The target is an AtuA-like ferredoxin-fold domain-containing protein from a Caldilineaceae bacterium.

Target sequence: MKTNSSIILAEKAHCRFGDKGDTALFVLAPYDAADYDALAAVVTPSALREHFGGLSPAQITVTPCPQLGALVLVLRNSLGGGVTRSPALDLHGKTRSSYLLGMRVAWPTA

Starting minibinder sequence: GFEEFAREFSFEEMEEKIRELIERLRRRLRRRGSPRARRRLRAVDNAERLLEEIVRVSGDDDDEDIKYILYVIYQYLLEILEEDEEDAQ

Co-folded model of the target and the binder:
Amino acid sequence: MKTNSSIILAEKAHCRFGDKGDTALFVLAPYDAADYDALAAVVTPSALREHFGGLSPAQITVTPCPQLGALVLVLRNSLGGGVTRSPALDLHGKTRSSYLLGMRVAWPTA
Amino acid sequence: GFEEFAREFSFEEMEEKIRELIERLRRRLRRRGSPRARRRLRAVDNAERLLEEIVRVSGDDDDEDIKYILYVIYQYLLEILEEDEEDAQ
């Protein structure tokens, strides 16, 4: 049985944030390619709903791209005022990335 | 990389390149018939689903954030093609 450590996603991964209207677009990849399977296992629609709050399953698409070592996340109708935390970080286009990367996950350990 | 790709191609041109690559991959992988080919066909189907989601969200917009996702889809499909080519050698 695997053991798990509670970690903040930023410890293992980085992402690029984009948007179109109220839809958030993330491309998420691990710093270490060997962590791809762990990353894909912990970044689930259920975990995203817990972290972002107020999202239905229909709003979330997680597309694994294992040959590329990335996950593409589409969160439709998610950018209403409840998820924006810091206007200063929006100046650099990173506020939403920082929010995703602040997600706490049960990271599998070897 | 992405900057060069985005300067060179519009949204519509990127979408066309992706769809052409999907069709090429499907023809190749269906001919193989192996368990690995079937797994890769599912990956191609996932890429198409993501493409359709992005097209629906964007509506043919030249937005850089949208084009980045198209670039990711295209790179993913190229990696699948490379895997298939390596298996054939």
């Amino acid at each position: 049985m695997k053991t798990n450590s509670s970690i903040i996603l930023a410890e293992k991964a980085h992402c690029r944030f984009g948007d179109k209207g109220d839809t958030a677009l993330f491309v998420l990849a691990p710093y270490d390619a060997a962590d791809y399977d762990a990353l894909a296992a912990v970044v689930t629609p259920s975990a995203l709903r817990e972290h972002f709050g107020g999202l239905s399953p229909a709003q979330i698409t997680v597309t694994p791209c294992p040959q590329l070592g990335a996950l593409v996340l589409v969160l439709r109708n998610s950018l209403g005022g409840g998820v924006t935390r810091s206007p200063a970080l929006d100046l650099h286009g990173k506020t939403r990335s920082s929010y995703l990367l602040g997600m706490r996950v049960a990271w599998p350990t070897a | 990389g992405f900057e060069e790709f985005a300067r060179e191609f519009s949204f519509e041109e990127m979408e066309e390149k992706i769809r052409e690559l999907i069709e090429r991959l499907r023809r190749r992988l269906r001919r193989r018939g192996s368990p690995r080919a079937r797994r890769r066909l599912r990956a191609v189907d996932n890429a198409e689903r993501l493409l359709e989601e992005i097209v629906r969200v964007s509506g043919d917009d030249d937005d850089e954030d949208i084009k980045y996702i198209l670039y990711v889809i295209y790179q993913y499909l190229l990696e699948i093609l490379e895997e298939d080519e390596e298996d054939a050698q």

Every structure and outcome here was computed, and no binding was measured.

## Design 1: Y68->F

The binder's Y68, in helix 4, lay against the target's R16 and V27. For the Y68->F variant, predicted binding improved, and it became the parent sequence. F68 kept both contacts, so the ring may simply suit this partly nonpolar spot better without a hydroxyl.

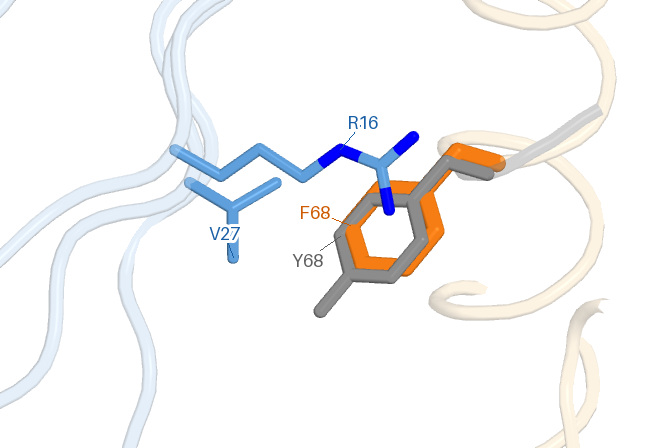
Y68->F beside the target's R16 and V27, with the old side chain gray, the new one orange and target residues blue. Here and below, any dashes link polar atoms that lie close in one sampled model; the text follows the consensus of the predictions, so the two can differ.

## Design 2: I69->V and E83->P

In helix 4, I69 packed against the target's L25 and V72, while E83 hydrogen-bonded to its Q67. With I69->V and E83->P, the model suggested a far worse binder than the parent sequence. No reliable pose emerged. Valine may underfill the hydrophobic contact and proline may disrupt the helix, but their effects could not be separated.

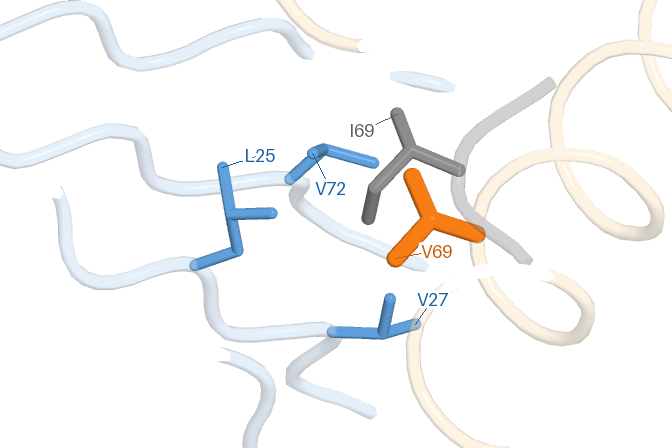
I69->V with the target's L25, V27 and V72.

## Design 3: S58->G

S58, in helix 3, only grazed the target's K20. After S58->G, the binder was expected to bind about as before, and the parent sequence stayed. G58 remained peripheral, while the salt bridge to K20 passed from the binder's D61 to its D63, perhaps an even trade.

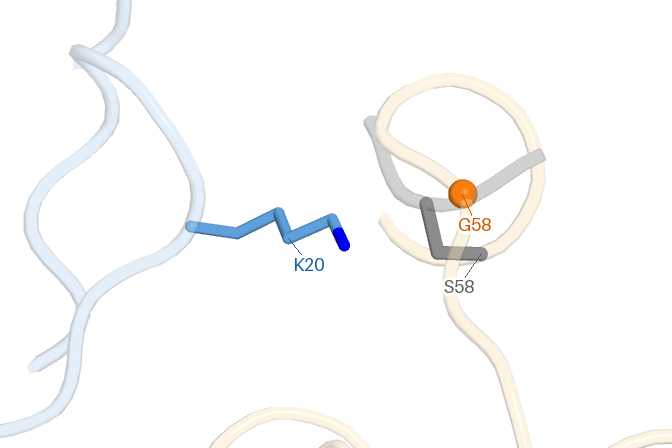
S58->G near the target's K20.

## Design 4: D63->Q

The binder's loop residue D63 had only fleeting contact with the target's D19 and K20. The D63->Q variant was predicted to bind far less tightly and was dropped. It could not be placed with confidence. Negative charge near K20 may matter, though such faint contacts do not explain so large a loss.

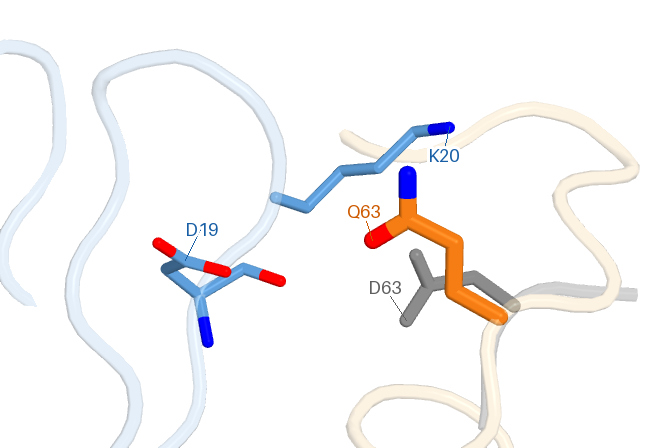
D63->Q laid onto the earlier pose, with the target's D19 and K20.

## Design 5: F68->M and Q75->L

F68 rested on the target's R16 and V27, and Q75, further along helix 4, brushed its L68. For F68->M with Q75->L, modelled binding deteriorated sharply, so neither was kept. The binder took a different pose, with M68 on the target's K20 and L25, and L75 on R16 and V27. Trading a ring for a flexible chain while adding a hydrophobic residue nearby may have favored the shift.

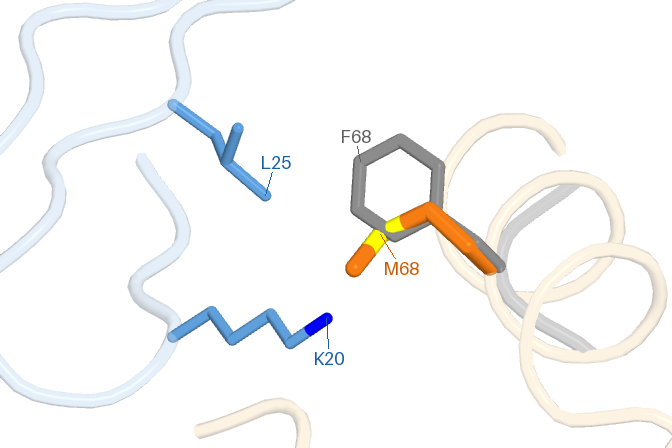
F68->M with the target's K20 and L25, the old binder laid onto the new pose.

## Design 6: F68->Y and E79->N

F68->Y restored the original tyrosine facing the target's R16 and V27, and E79->N shortened a helix 4 side chain touching its Q67. The variant looked far worse in the prediction and was discarded. Its pose was uncertain. Since the starting binder docked with tyrosine, suspicion falls on asparagine, which has less reach and suits helices poorly.

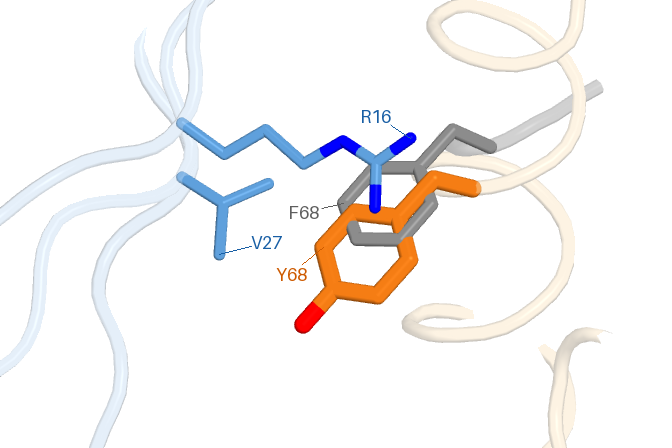
F68->Y beside the target's R16 and V27.

## Design 7: I66->H

I66, early in helix 4, leaned on the target's K20. After I66->H, predicted binding was much looser, and isoleucine stayed. No dependable pose was found. Lysine's long carbon stem probably prefers an aliphatic neighbor to a polar ring.

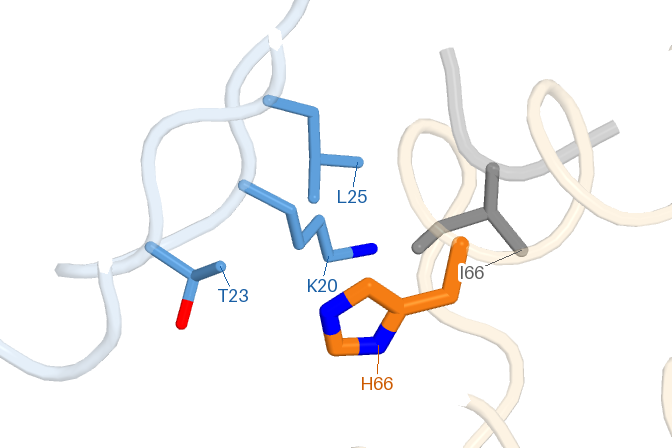
I66->H with the target's K20, T23 and L25.

## Design 8: I69->F

I69 sat on the target's strand residues L25 and V72. Taken alone, I69->F was expected to weaken binding greatly, and it was not kept. The ring retained those contacts and also reached the target's F17, G18, F26 and V27. However, the binder's E53 left the target's V74, and its D65 lost a hydrogen bond to the backbone of target D19. The extra bulk probably disturbed the surrounding fit.

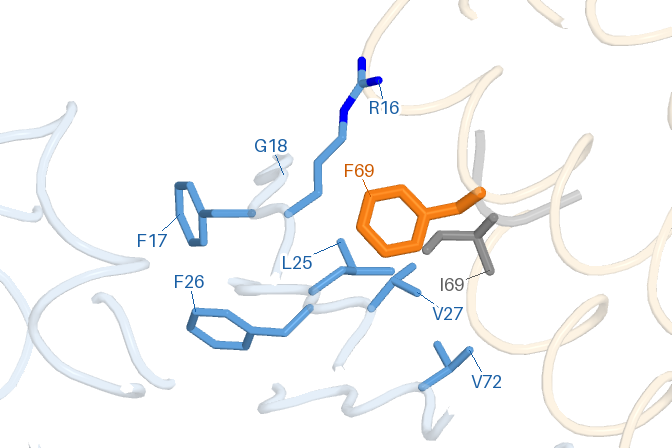
I69->F among the target's R16, F17, G18, L25, F26, V27 and V72.

## Design 9: A43->E and Y76->E

A43, in helix 3, hardly reached the target's Q67. Y76, in helix 4, covered the target's C65 through L68 and hydrogen-bonded to Q67. For A43->E with Y76->E, computed binding improved, giving a new parent sequence.

E43 touched the target's P66 and hydrogen-bonded to Q67, while E76 bonded to the backbone of Q67 and L68. The binder's E83 lost its own bond to Q67. Carboxylates pair well with a loop's exposed amide groups, which may explain the gain, though neither change was tried separately.

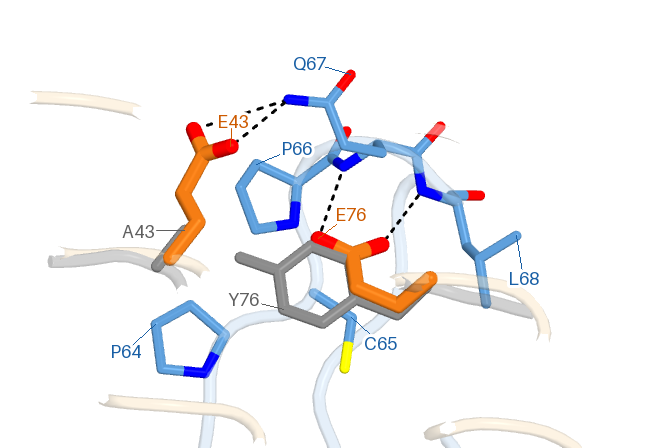
Y76->E and A43->E along the target's P64, C65, P66, Q67 and L68.

## Design 10: F68->W

F68 still bridged the target's R16 and V27. The F68->W variant looked neither better nor worse in the model, so phenylalanine stayed. W68 packed only on R16, where its broader face may have made up for leaving V27.

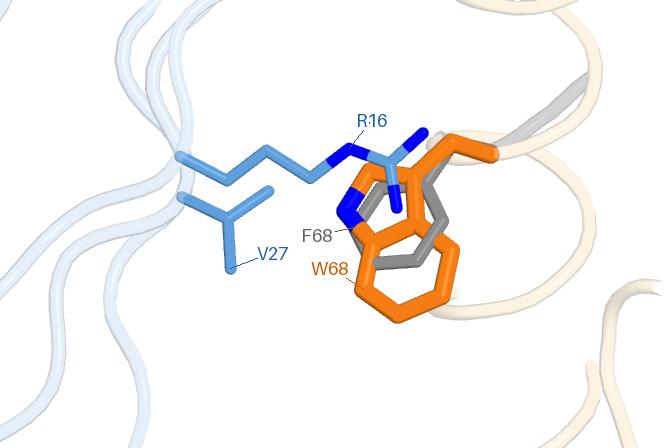
F68->W beside the target's R16 and V27.

## Design 11: E43->S, E53->Q and F68->D

E43 held the target's P66 and Q67, and F68 its R16 and V27. E53, in helix 3, touched the target's V74 and formed a salt bridge with its R76. After E43->S, E53->Q and F68->D, the binder was predicted to bind far more loosely, and all were dropped. There was no convincing pose. Shortening E43, neutralizing E53 or putting a charge beside V27 could each have contributed.

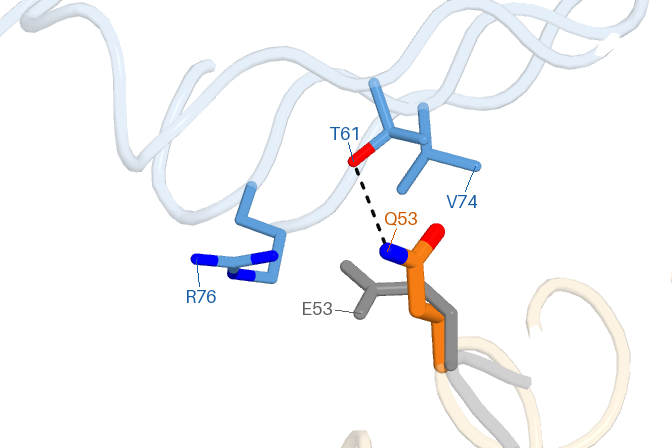
E53->Q with the target's T61, V74 and R76.

## Design 12: F2->L, E43->A and F68->M

F2, in helix 1, skimmed the target's R16. E43 contacted its P66 and Q67, and F68 its R16 and V27. Together, F2->L, E43->A and F68->M were expected to bind much less tightly than the parent sequence, which stayed. L2 and M68 had the same neighbors as before, but A43 made no lasting contact. The lost hydrogen bond and the lost rings are all plausible causes.

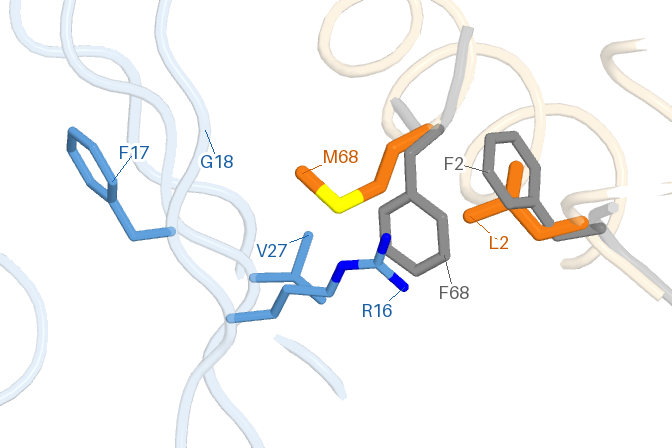
F68->M and F2->L with the target's R16, F17, G18 and V27.

## Design 13: Q75->R

Q75 lay against the target's L68. For the Q75->R variant, predicted binding was essentially unchanged, and it was not adopted. R75 made the same contact, suggesting that either long side chain can serve, with the added charge doing little.

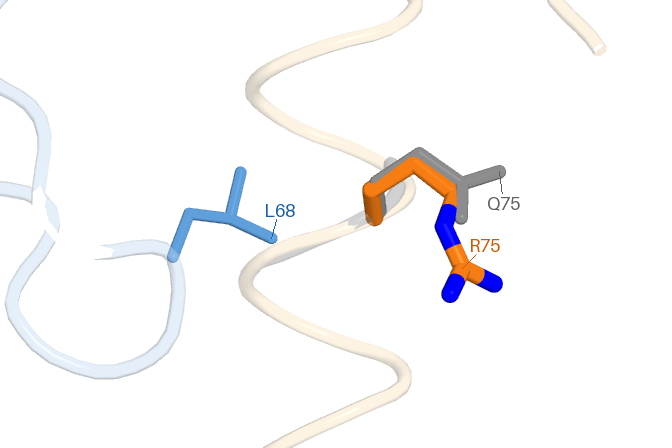
Q75->R next to the target's L68.

## Design 14: V57->I, Q75->R and E76->M

V57, in helix 3, touched the target's K20 and T23. Q75 met its L68, and E76 bonded to the backbone of its Q67 and L68. With V57->I, Q75->R and E76->M, the modelled binder looked on par with the parent sequence, which was retained.

I57 and R75 kept their positions' contacts. M76 packed on the target's C65 and L68 without the backbone bonds, and the binder's E53 gained a hydrogen bond to target T61. Gains and losses may have cancelled.

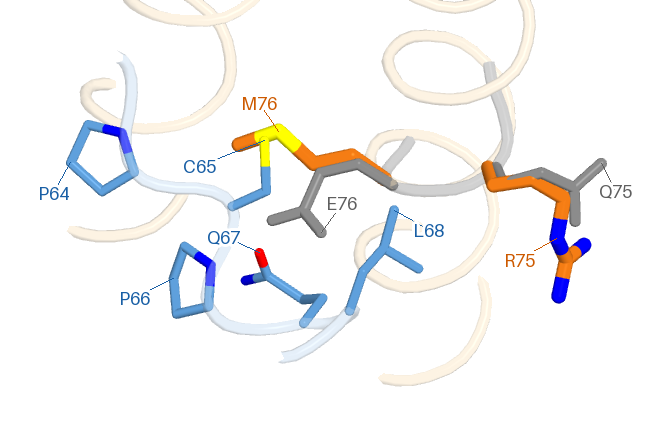
E76->M and Q75->R along the target's P64, C65, P66, Q67 and L68.

## Design 15: L50->I, V57->Y and D61->E

In helix 3, L50 packed on the target's T63 and V72, and V57 on its K20 and T23. The loop residue D61 formed a salt bridge with K20. After L50->I, V57->Y and D61->E, computed binding was far looser, so none went forward.

I50 kept the same partners, while Y57 met the target's K20 and G21. E61 had no stable contact, and the binder's E43 let go of target P66 and Q67. The bulky tyrosine may have shifted the binder, though any of the changes could be responsible.

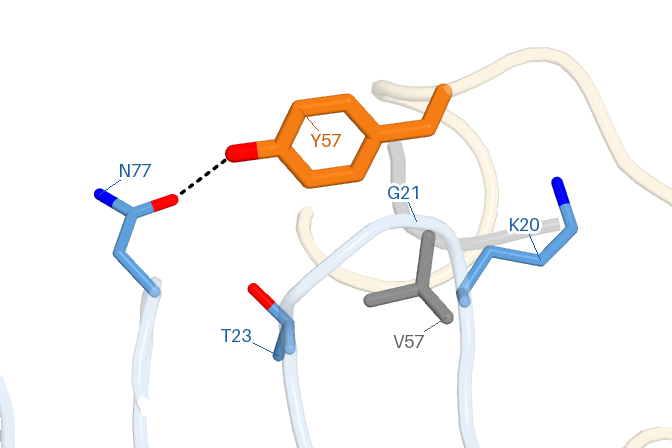
V57->Y with the target's K20, G21, T23 and N77, the old binder laid onto the new pose.

## Design 16: V57->L, I66->L and E79->L

V57 contacted the target's K20 and T23, I66 its K20, and E79 its Q67. Together, V57->L, I66->L and E79->L were predicted to bind more tightly than the parent sequence, and all were kept.

L57 touched only T23, L66 stayed on K20, and L79 reached both Q67 and the target's L68. The binder's V72 also met L68, and its E53 bonded to target T61, while its E76 and I80 gave up some packing. Leucine's taste for helices and the added nonpolar contact at L68 may both have helped, but no single change can take the credit.

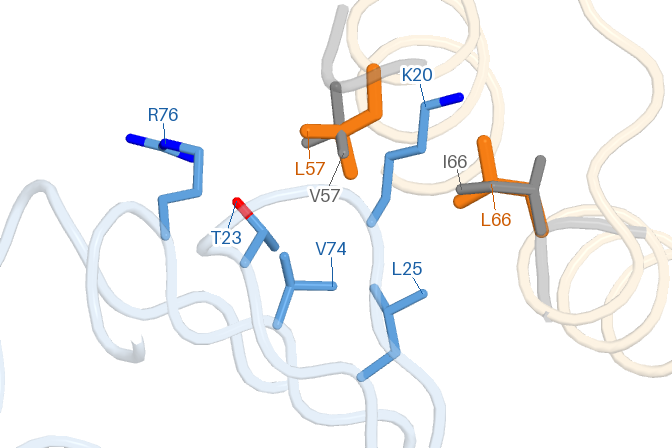
V57->L and I66->L with the target's K20, T23, L25, V74 and R76.

## What the predictions favor

Design 16 was the best overall, with a confidently modelled interface and far better predicted binding than the start. It carried A43->E, V57->L, I66->L, Y68->F, Y76->E and E79->L.

Final sequence: GFEEFAREFSFEEMEEKIRELIERLRRRLRRRGSPRARRRLREVDNAERLLEEIVRLSGDDDDEDLKFILYVIYQELLLILEEDEEDAQ

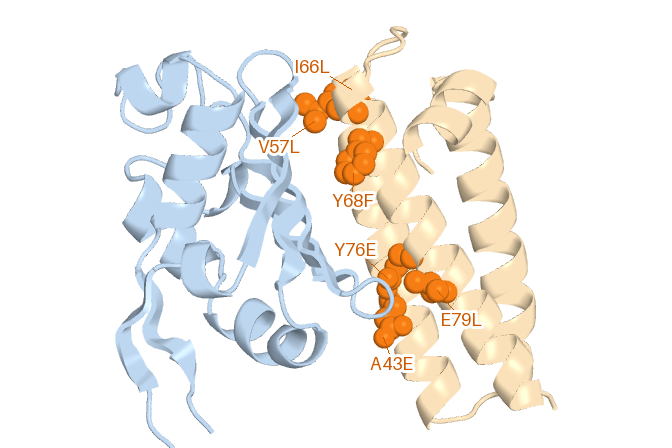
The final complex, with the target pale blue, the binder pale orange and side chains that differ from the start as orange spheres.

Across the target's strands, the predictions favor well-fitted nonpolar side chains. The binder's I69 sits on target L25 and V72, its L50 on T63 and V72, and its F68 on R16 and V27, where tryptophan also served. Binder positions 57 and 66 suit medium aliphatic residues facing T23 and K20.

Around that center, the predictions favor acidic residues. The binder's E43 and E76 hydrogen-bond to the target's P66 to L68 loop, beside the nonpolar L79, although methionine at 76 was tolerated in one combination. Its E53 reaches target T61, its D61 pairs with K20, and its D65 bonds to the backbone of D19.

The clearest things to avoid are phenylalanine at binder position 69, histidine at 66 and glutamine in place of D63. Nonaromatic residues at 68, short ones at 43, tyrosine at 57 and asparagine at 79 also deserve caution, though each fared poorly only alongside other changes.